# Mutating an antibody Fv against a Tsi6 family immunity protein

The target is a Tsi6 family immunity protein from Capnocytophaga, or possibly one domain of it.

Target sequence: MYIPLERNLTRKYFRELLARAIELTEKEIEATPSLLIYKSILNQLYDINKRVVEEGRTFSNEEAHQRYTIGTIAIRYFDGYEGFEYADILTDISYGISKYSNIPES

Starting Fv, with VH and VL each numbered sequentially: VH: QVQLVQSGAEVKKPGSSVKVSCEASGVSFKEFAFSWVRQAPGQGLEWMGGINLMFDTTNYAQKFQGRVTITADGLTSTVYMELSRLRSEDTAVYFCARVSDDFAGGLWALGIWGQGTMVTVSA VL: DIQMTQSPSSLSASVGDRVTITCRASQSTNFDVNWYQQKPGKAPSLLIFSDDELQSGVPSRFSGSGSGTDFTLTISSLQPEDFATYYCQQYYNYTVTFGQGTKVEIK

Structure prediction before any mutation:
Amino acid sequence: MYIPLERNLTRKYFRELLARAIELTEKEIEATPSLLIYKSILNQLYDINKRVVEEGRTFSNEEAHQRYTIGTIAIRYFDGYEGFEYADILTDISYGISKYSNIPES
Amino acid sequence: QVQLVQSGAEVKKPGSSVKVSCEASGVSFKEFAFSWVRQAPGQGLEWMGGINLMFDTTNYAQKFQGRVTITADGLTSTVYMELSRLRSEDTAVYFCARVSDDFAGGLWALGIWGQGTMVTVSA
Amino acid sequence: DIQMTQSPSSLSASVGDRVTITCRASQSTNFDVNWYQQKPGKAPSLLIFSDDELQSGVPSRFSGSGSGTDFTLTISSLQPEDFATYYCQQYYNYTVTFGQGTKVEIK
Repeated sequence: MYIPLERNLTRKYFRELLARAIELTEKEIEATPSLLIYKSILNQLYDINKRVVEEGRTFSNEEAHQRYTIGTIAIRYFDGYEGFEYADILTDISYGISKYSNIPES
Repeated sequence: QVQLVQSGAEVKKPGSSVKVSCEASGVSFKEFAFSWVRQAPGQGLEWMGGINLMFDTTNYAQKFQGRVTITADGLTSTVYMELSRLRSEDTAVYFCARVSDDFAGGLWALGIWGQGTMVTVSA
Repeated sequence: DIQMTQSPSSLSASVGDRVTITCRASQSTNFDVNWYQQKPGKAPSLLIFSDDELQSGVPSRFSGSGSGTDFTLTISSLQPEDFATYYCQQYYNYTVTFGQGTKVEIK
């Protein structure tokens, strides 16, 4: 069962959501390989994993929103669906980018 | 394979305006961002501004703010750049460029370029 | 706005030489640097994106590196077709900035 990141604001849960988003995005690409929007999302998720999780790079909230657009994509292109977990997860990751280094591990 | 085809060369008088078009082939026009970059003879690349069609946003270099307008037409898959109050220093080749297919959100690597449009401003 | 300063402005080198071009940003931004090659009379072409990723079709003799404010383009063994002008570029605060360019001449 999906729980919003804000209700379990930890680095471990952020990484779990990130892994889940990567998995879901890979499935969308396999299903419809011509849709470039999912390739953009996947590339952003990989970059978040590399820069934020692995390298520990810190982004201000403004920098995070400029560099990573997955939250904006979720709102603009997926927000027409009730209870769409994928869109909620992308929004959560976007919210967590600038907070990751300053929240507890668990 | 995406191509950007620009309108032809122009000769303009000082004080006038020029509008250069850039037609993109292929699909998904509204998923991309485009830049206009100019190059005066013998000089380097100079970014003028860009339009992000995914989010309907436009940003201009400070030097060109108030003189440049970038627009797009989704029906014709065409991006336009209009530069007003032309002067001799505006003589340059004007390029449109599109972000690469593997565009990663807010990272503007310009992978696809038009052939350039020469604009000559002379009295 | 970010300023990107390339060095050197021009250089001459022989076929087979290792060539290094540097690009310095006026401040650290957490954003990547891209590199372009431009041959006379042609549009620029993307060589390297995200600091060190080779664009498809670009020979492996090209490489990029750097972080913070200092970024480098390296050509490990200069070839005759590498005669061109090279530009670094960064996107920050919704604007694109190019370096002034480095002209590479083959002796």

All structures and binding effects described here are computed, not measured.

## Design 1: VH E31G, VH G106P and VL T29E

Predicted engagement of the target wanes with these mutations. In CDR-H3, G106 forms a backbone hydrogen bond with target R67. Proline, which has no amide hydrogen, only rests against that arginine, and neighboring VH L107 loses its contact there. The other two mutations remove faint contacts, so the cost cannot be assigned to proline alone. The starting Fv remains the working design.

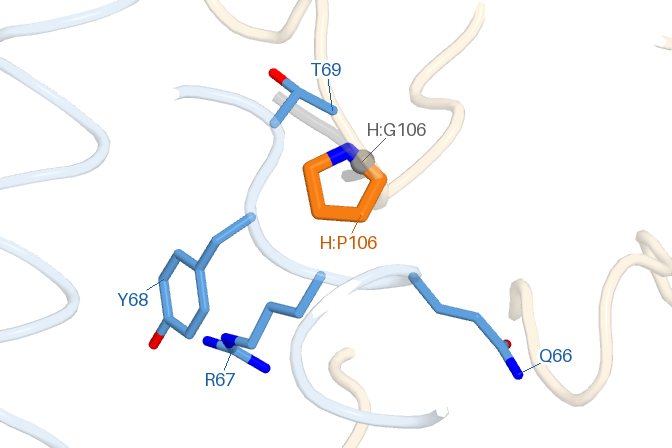
VH G106P near target Q66, R67, Y68 and T69, with the old side chain in gray, the new one in orange and target residues in blue. These views use one predicted model apiece and draw its polar contacts as dashes; only those that persist from model to model count as bonds in the text.

## Design 2: VH M54V and VH G105S

The computed effect on binding is unfavorable. M54 in CDR-H2 lies against target I73 and Y77, and its backbone hydrogen-bonds to R76 and Y77. The shorter, branched valine keeps none of this, probably for lack of reach. S105 gains contact with target Q44, but the pair is dropped.

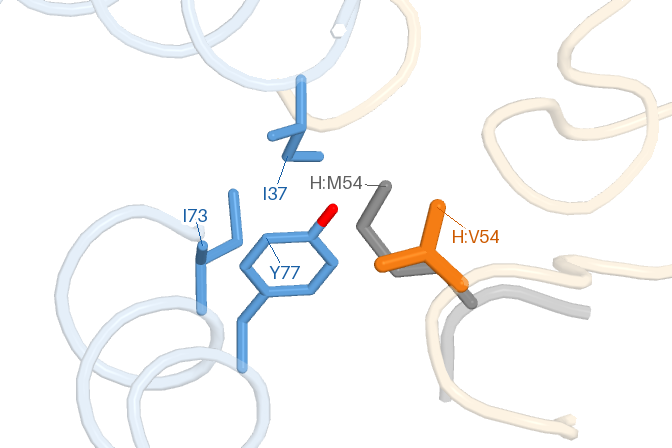
VH M54V beside target I37, I73 and Y77.

## Design 3: VH F32A and VL F31G

This variant is predicted to bind more tightly and becomes the working design. Both mutations remove aromatic rings from the interface: VH F32 from target L36, and VL F31 from target E63, Q66 and R67.

The benefit may come from letting the loops settle differently. VH S28 and E31 now meet L36, VL N30 gains a hydrogen bond to target R57, and VL D32 no longer sits near the like charge of target D47.

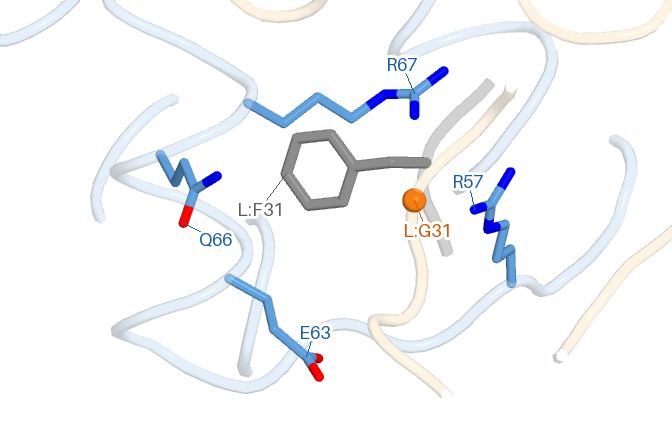
VL F31G with target R57, E63, Q66 and R67.

## Design 4: VH E31M and VL V96I

These mutations lower predicted affinity and are set aside. E31 in CDR-H1 touches target L36 and I37 and hydrogen-bonds to their backbone. Methionine keeps only the I37 contact, a plausible cost in this setting. VL position 96 has no steady target contact with either side chain.

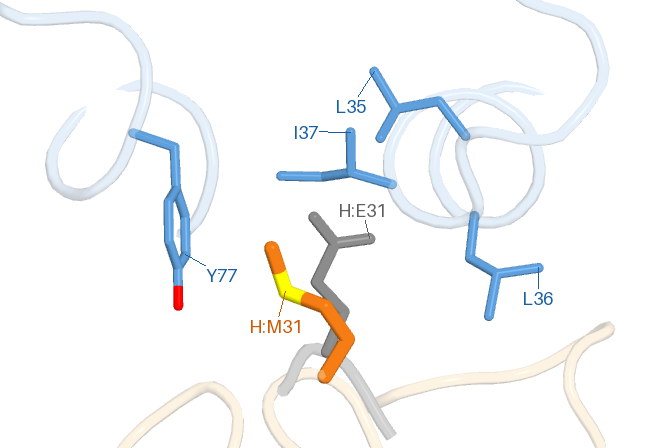
VH E31M near target L35, L36, I37 and Y77.

## Design 5: VH E31L and VL Y91L

Modelled engagement weakens, and the working design stands. VH L31 gives up the glutamate's hydrogen bonds and touches target Y77 instead, while VL L91 fits more closely against target Q66. At target R57, a salt bridge from VL D51 appears and the hydrogen bond from VL N30 goes. The gains apparently do not cover the losses.

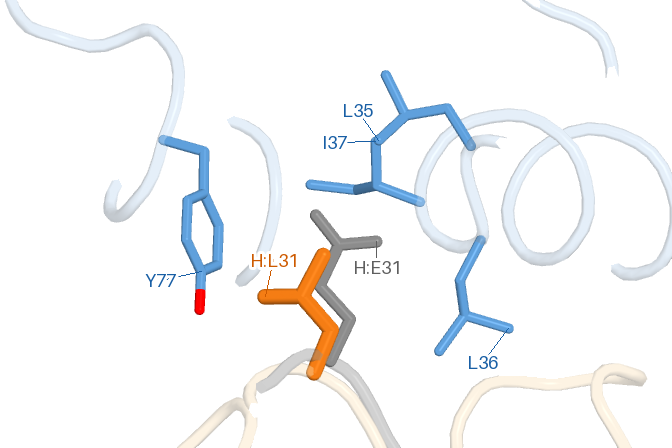
VH E31L near target L35, L36, I37 and Y77.

## Design 6: VH F55M and VH F103I

The pair is unfavorable for predicted binding and is dropped. F55 in CDR-H2 covers target T69, T72, I73 and R76, whereas methionine reaches only the threonines. In CDR-H3, isoleucine loses the contacts of F103 with target Q44 and D47. Broad, flat rings may suit these helical surfaces better than aliphatic chains.

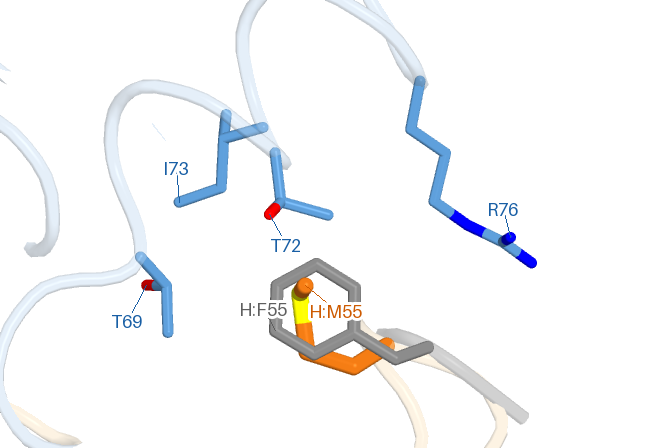
VH F55M against target T69, T72, I73 and R76.

## Design 7: VH D101L, VH F103L and VH A104S

The result is a looser binder in the model, so none of these is kept. D101 forms a salt bridge with target K39 and a backbone hydrogen bond to N43. Uncharged leucine merely grazes both. L103 has no steady contact, and S104 loses the alanine's fit against target S40, so much of the CDR-H3 contact surface goes at once.

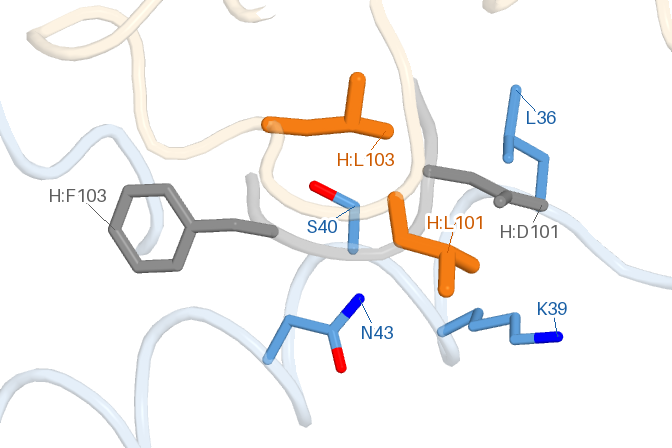
VH F103L and D101L near target L36, K39, S40 and N43, with the old binder laid onto the new pose.

## Design 8: VL N30S, VL G31F and VL Y92F

Together these reduce computed affinity and are not retained. Serine preserves the CDR-L1 contacts with the target loop at R57, T58 and F59, but loses the asparagine's side-chain hydrogen bonds to R57 and E63, probably because it is shorter. The restored F31 again lies against target E63, Q66 and R67 without rescuing the design. Position 92 touches the target only lightly either way.

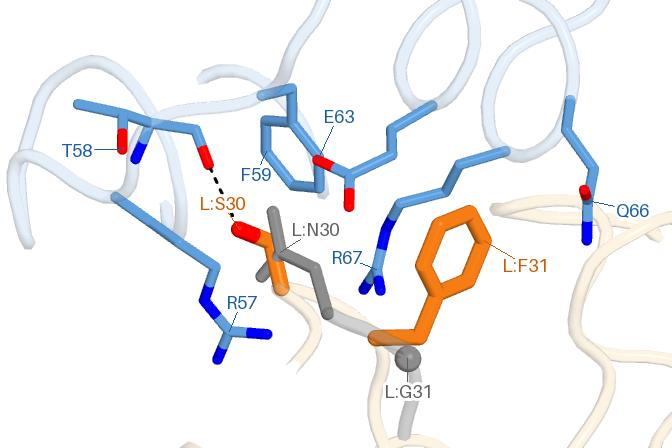
VL N30S and G31F with target R57, T58, F59, E63, Q66 and R67.

## Design 9: VH E31S, VH D56E and VH G106S

Predicted engagement falls sharply, leaving the working design in place. S31 loses the glutamate's hold on target L36 and I37, and E56, like the aspartate, only brushes target R76. S106 adds a hydrogen bond to the backbone of target R67, but elsewhere VH M54 loses its bond to R76 and VL N30 its bonds to R57. The damage seems to extend beyond the mutated sites.

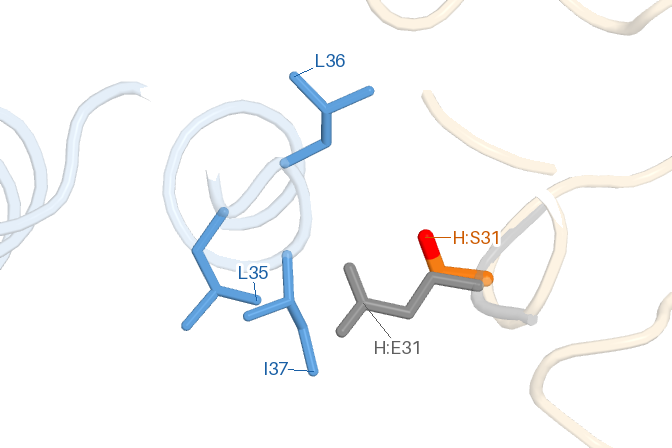
VH E31S near target L35, L36 and I37.

## Design 10: VH S28G and VH V99N

The modelled effect on binding is favorable, and both mutations enter the working design. Glycine gives up the serine's hydrogen bonds to the backbone of target S34 and L36, and position 99 makes no steady contact before or after. Any gain is therefore likely indirect: VH D56 forms a salt bridge with target R76, and VH F103 shifts from target D47 toward L36 and K39.

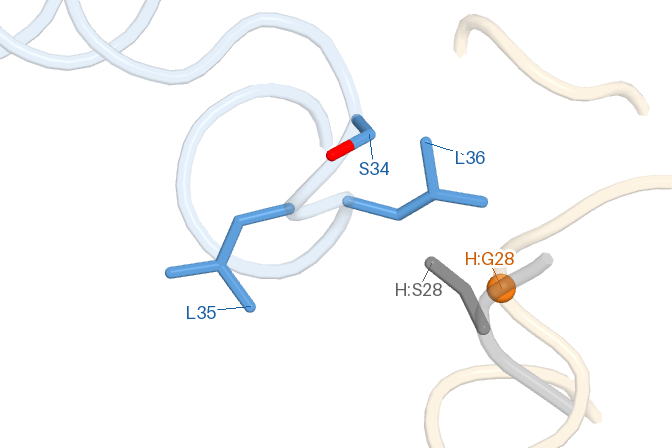
VH S28G beside target S34, L35 and L36.

## Design 11: VH F55Y and VL D32G

This variant is predicted to bind about as tightly as the working design, which is kept. Tyrosine retains contact with target T72 and R76 but not T69 or I73, and the VH D56 salt bridge is lost. VL G32 only grazes target R67, where aspartate fitted closely. A regained hydrogen bond from VL N30 to target R57 may offset these losses.

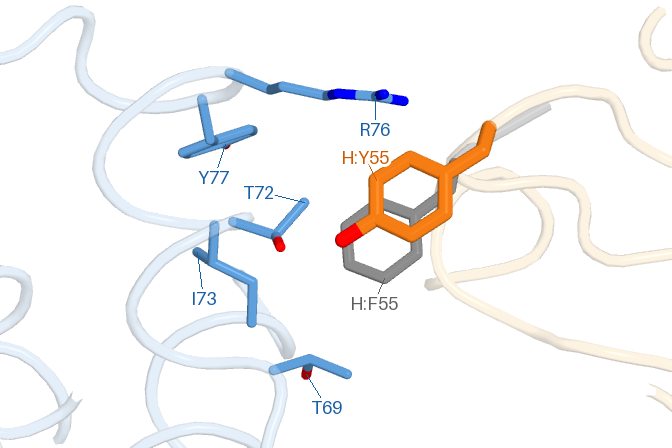
VH F55Y with target T69, T72, I73, R76 and Y77.

## Design 12: VH E31M and VH F55W

Expected affinity drops steeply, and the pair is discarded. Both new side chains touch the same target residues as their predecessors. However, VH M54 loses its contact with target I37 and its hydrogen bond to Y77, and VH D56 loses its salt bridge to R76. The larger tryptophan may displace its neighbors, and new salt bridges from VL D32 do not compensate.

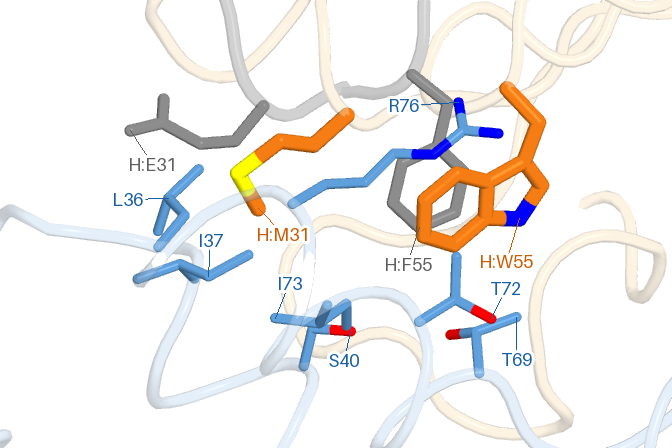
VH F55W and E31M with target L36, I37, S40, T69, T72, I73 and R76.

## Design 13: VH K30N, VH E31M and VL V96I

Computed engagement intensifies, and all three mutations join the working design. VH N30 loses the lysine's faint contact with target Y77, while M31 leaves L36 and I37 to rest against that ring, a suitable partner for methionine. VH D102 gains a backbone hydrogen bond to target N43. VL I96 still makes no steady contact.

E31M and V96I fared worse together in design 4. The difference may lie in K30N or in the mutations inherited from design 10.

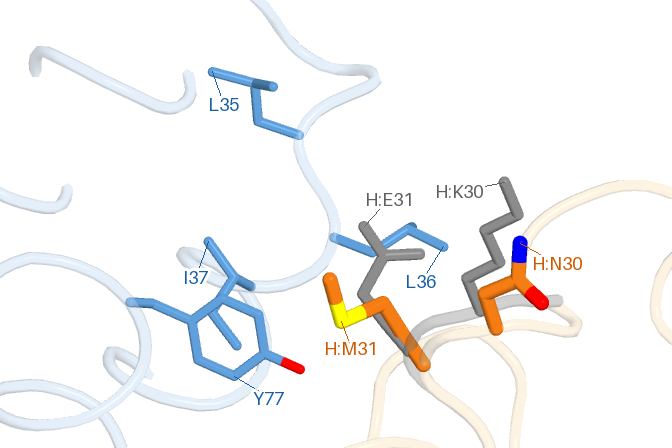
VH E31M and K30N near target L35, L36, I37 and Y77.

## Design 14: VH M31A and VL S50W

The predicted effect on binding is strongly unfavorable, and neither is kept. Alanine loses the contact with target Y77. In CDR-L2, tryptophan keeps the backbone hydrogen bond to target R51 and adds contact with D47, but its bulk may disturb the surroundings: VL N30 no longer nestles against target R57, and VL D51 loses its salt bridge there.

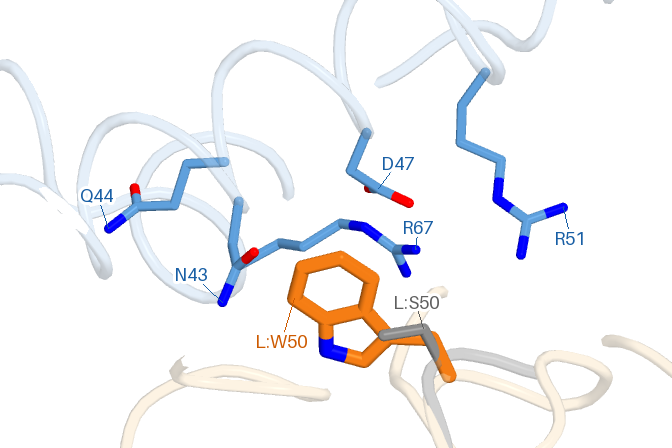
VL S50W near target N43, Q44, D47, R51 and R67.

## Design 15: VL G31E and VL Y91L

This is a much looser binder by prediction, and the working design is unchanged. E31 hydrogen-bonds to target Q66 and forms a salt bridge with R67, while L91 sits against Q66. Yet VL D32 returns to the like charge of target D47, and backbone hydrogen bonds from VH M54 and D102 disappear. Attractive local contacts seem to come at the expense of the wider fit.

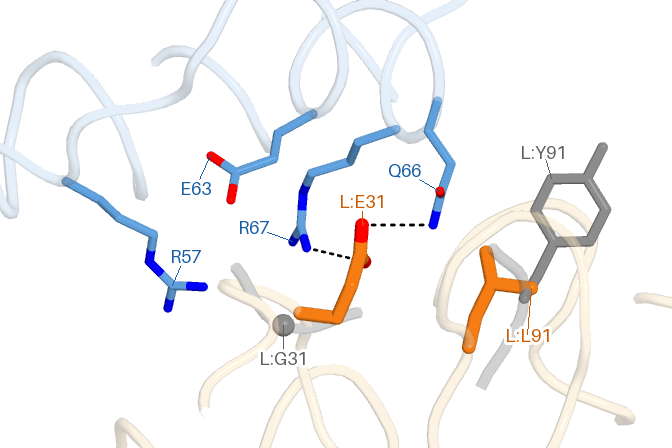
VL G31E and Y91L with target R57, E63, Q66 and R67.

## The final design

Design 13 is the best overall, with a confidently modelled interface and far better predicted binding than the starting Fv. It carries VH S28G, K30N, E31M, F32A and V99N, together with VL F31G and V96I.

Final sequence: VH: QVQLVQSGAEVKKPGSSVKVSCEASGVGFNMAAFSWVRQAPGQGLEWMGGINLMFDTTNYAQKFQGRVTITADGLTSTVYMELSRLRSEDTAVYFCARNSDDFAGGLWALGIWGQGTMVTVSA VL: DIQMTQSPSSLSASVGDRVTITCRASQSTNGDVNWYQQKPGKAPSLLIFSDDELQSGVPSRFSGSGSGTDFTLTISSLQPEDFATYYCQQYYNYTITFGQGTKVEIK

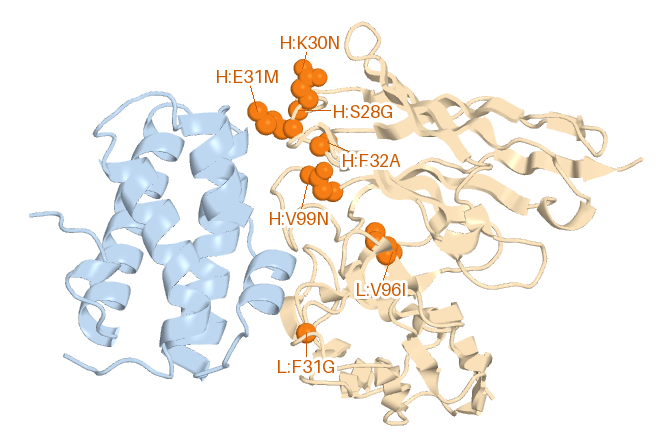
The final complex, with the target in pale blue, the binder in pale orange and side chains that differ from the start as orange spheres.

## What this target wants

On the VH side, the predictions favor long or flat hydrophobic side chains: M54 against target I37, I73 and Y77, F55 across T69, T72, I73 and R76, and F103 against L36, K39 and S40. D56 pairs with target R76, and the CDR-H3 backbone bonds to N43. M31 suits target Y77, though it appears in an improved design only in the final context.

On the VL side, they favor polar and acidic residues. N30 hydrogen-bonds to target R57, T58, E63 and R67, while D51, D52 and E53 meet the basic patch of K50, R51, R57 and R67. Y92 and N93 engage target E62 and Q66.

Glycine is favored at VL 31. The predictions argue against shortening VH M54 or VL N30, replacing VH F55 or F103 with aliphatic residues, and placing tryptophan at VH 55 or VL 50. Because every design combines mutations, these preferences remain inferences, and each new contact should be weighed against those it displaces.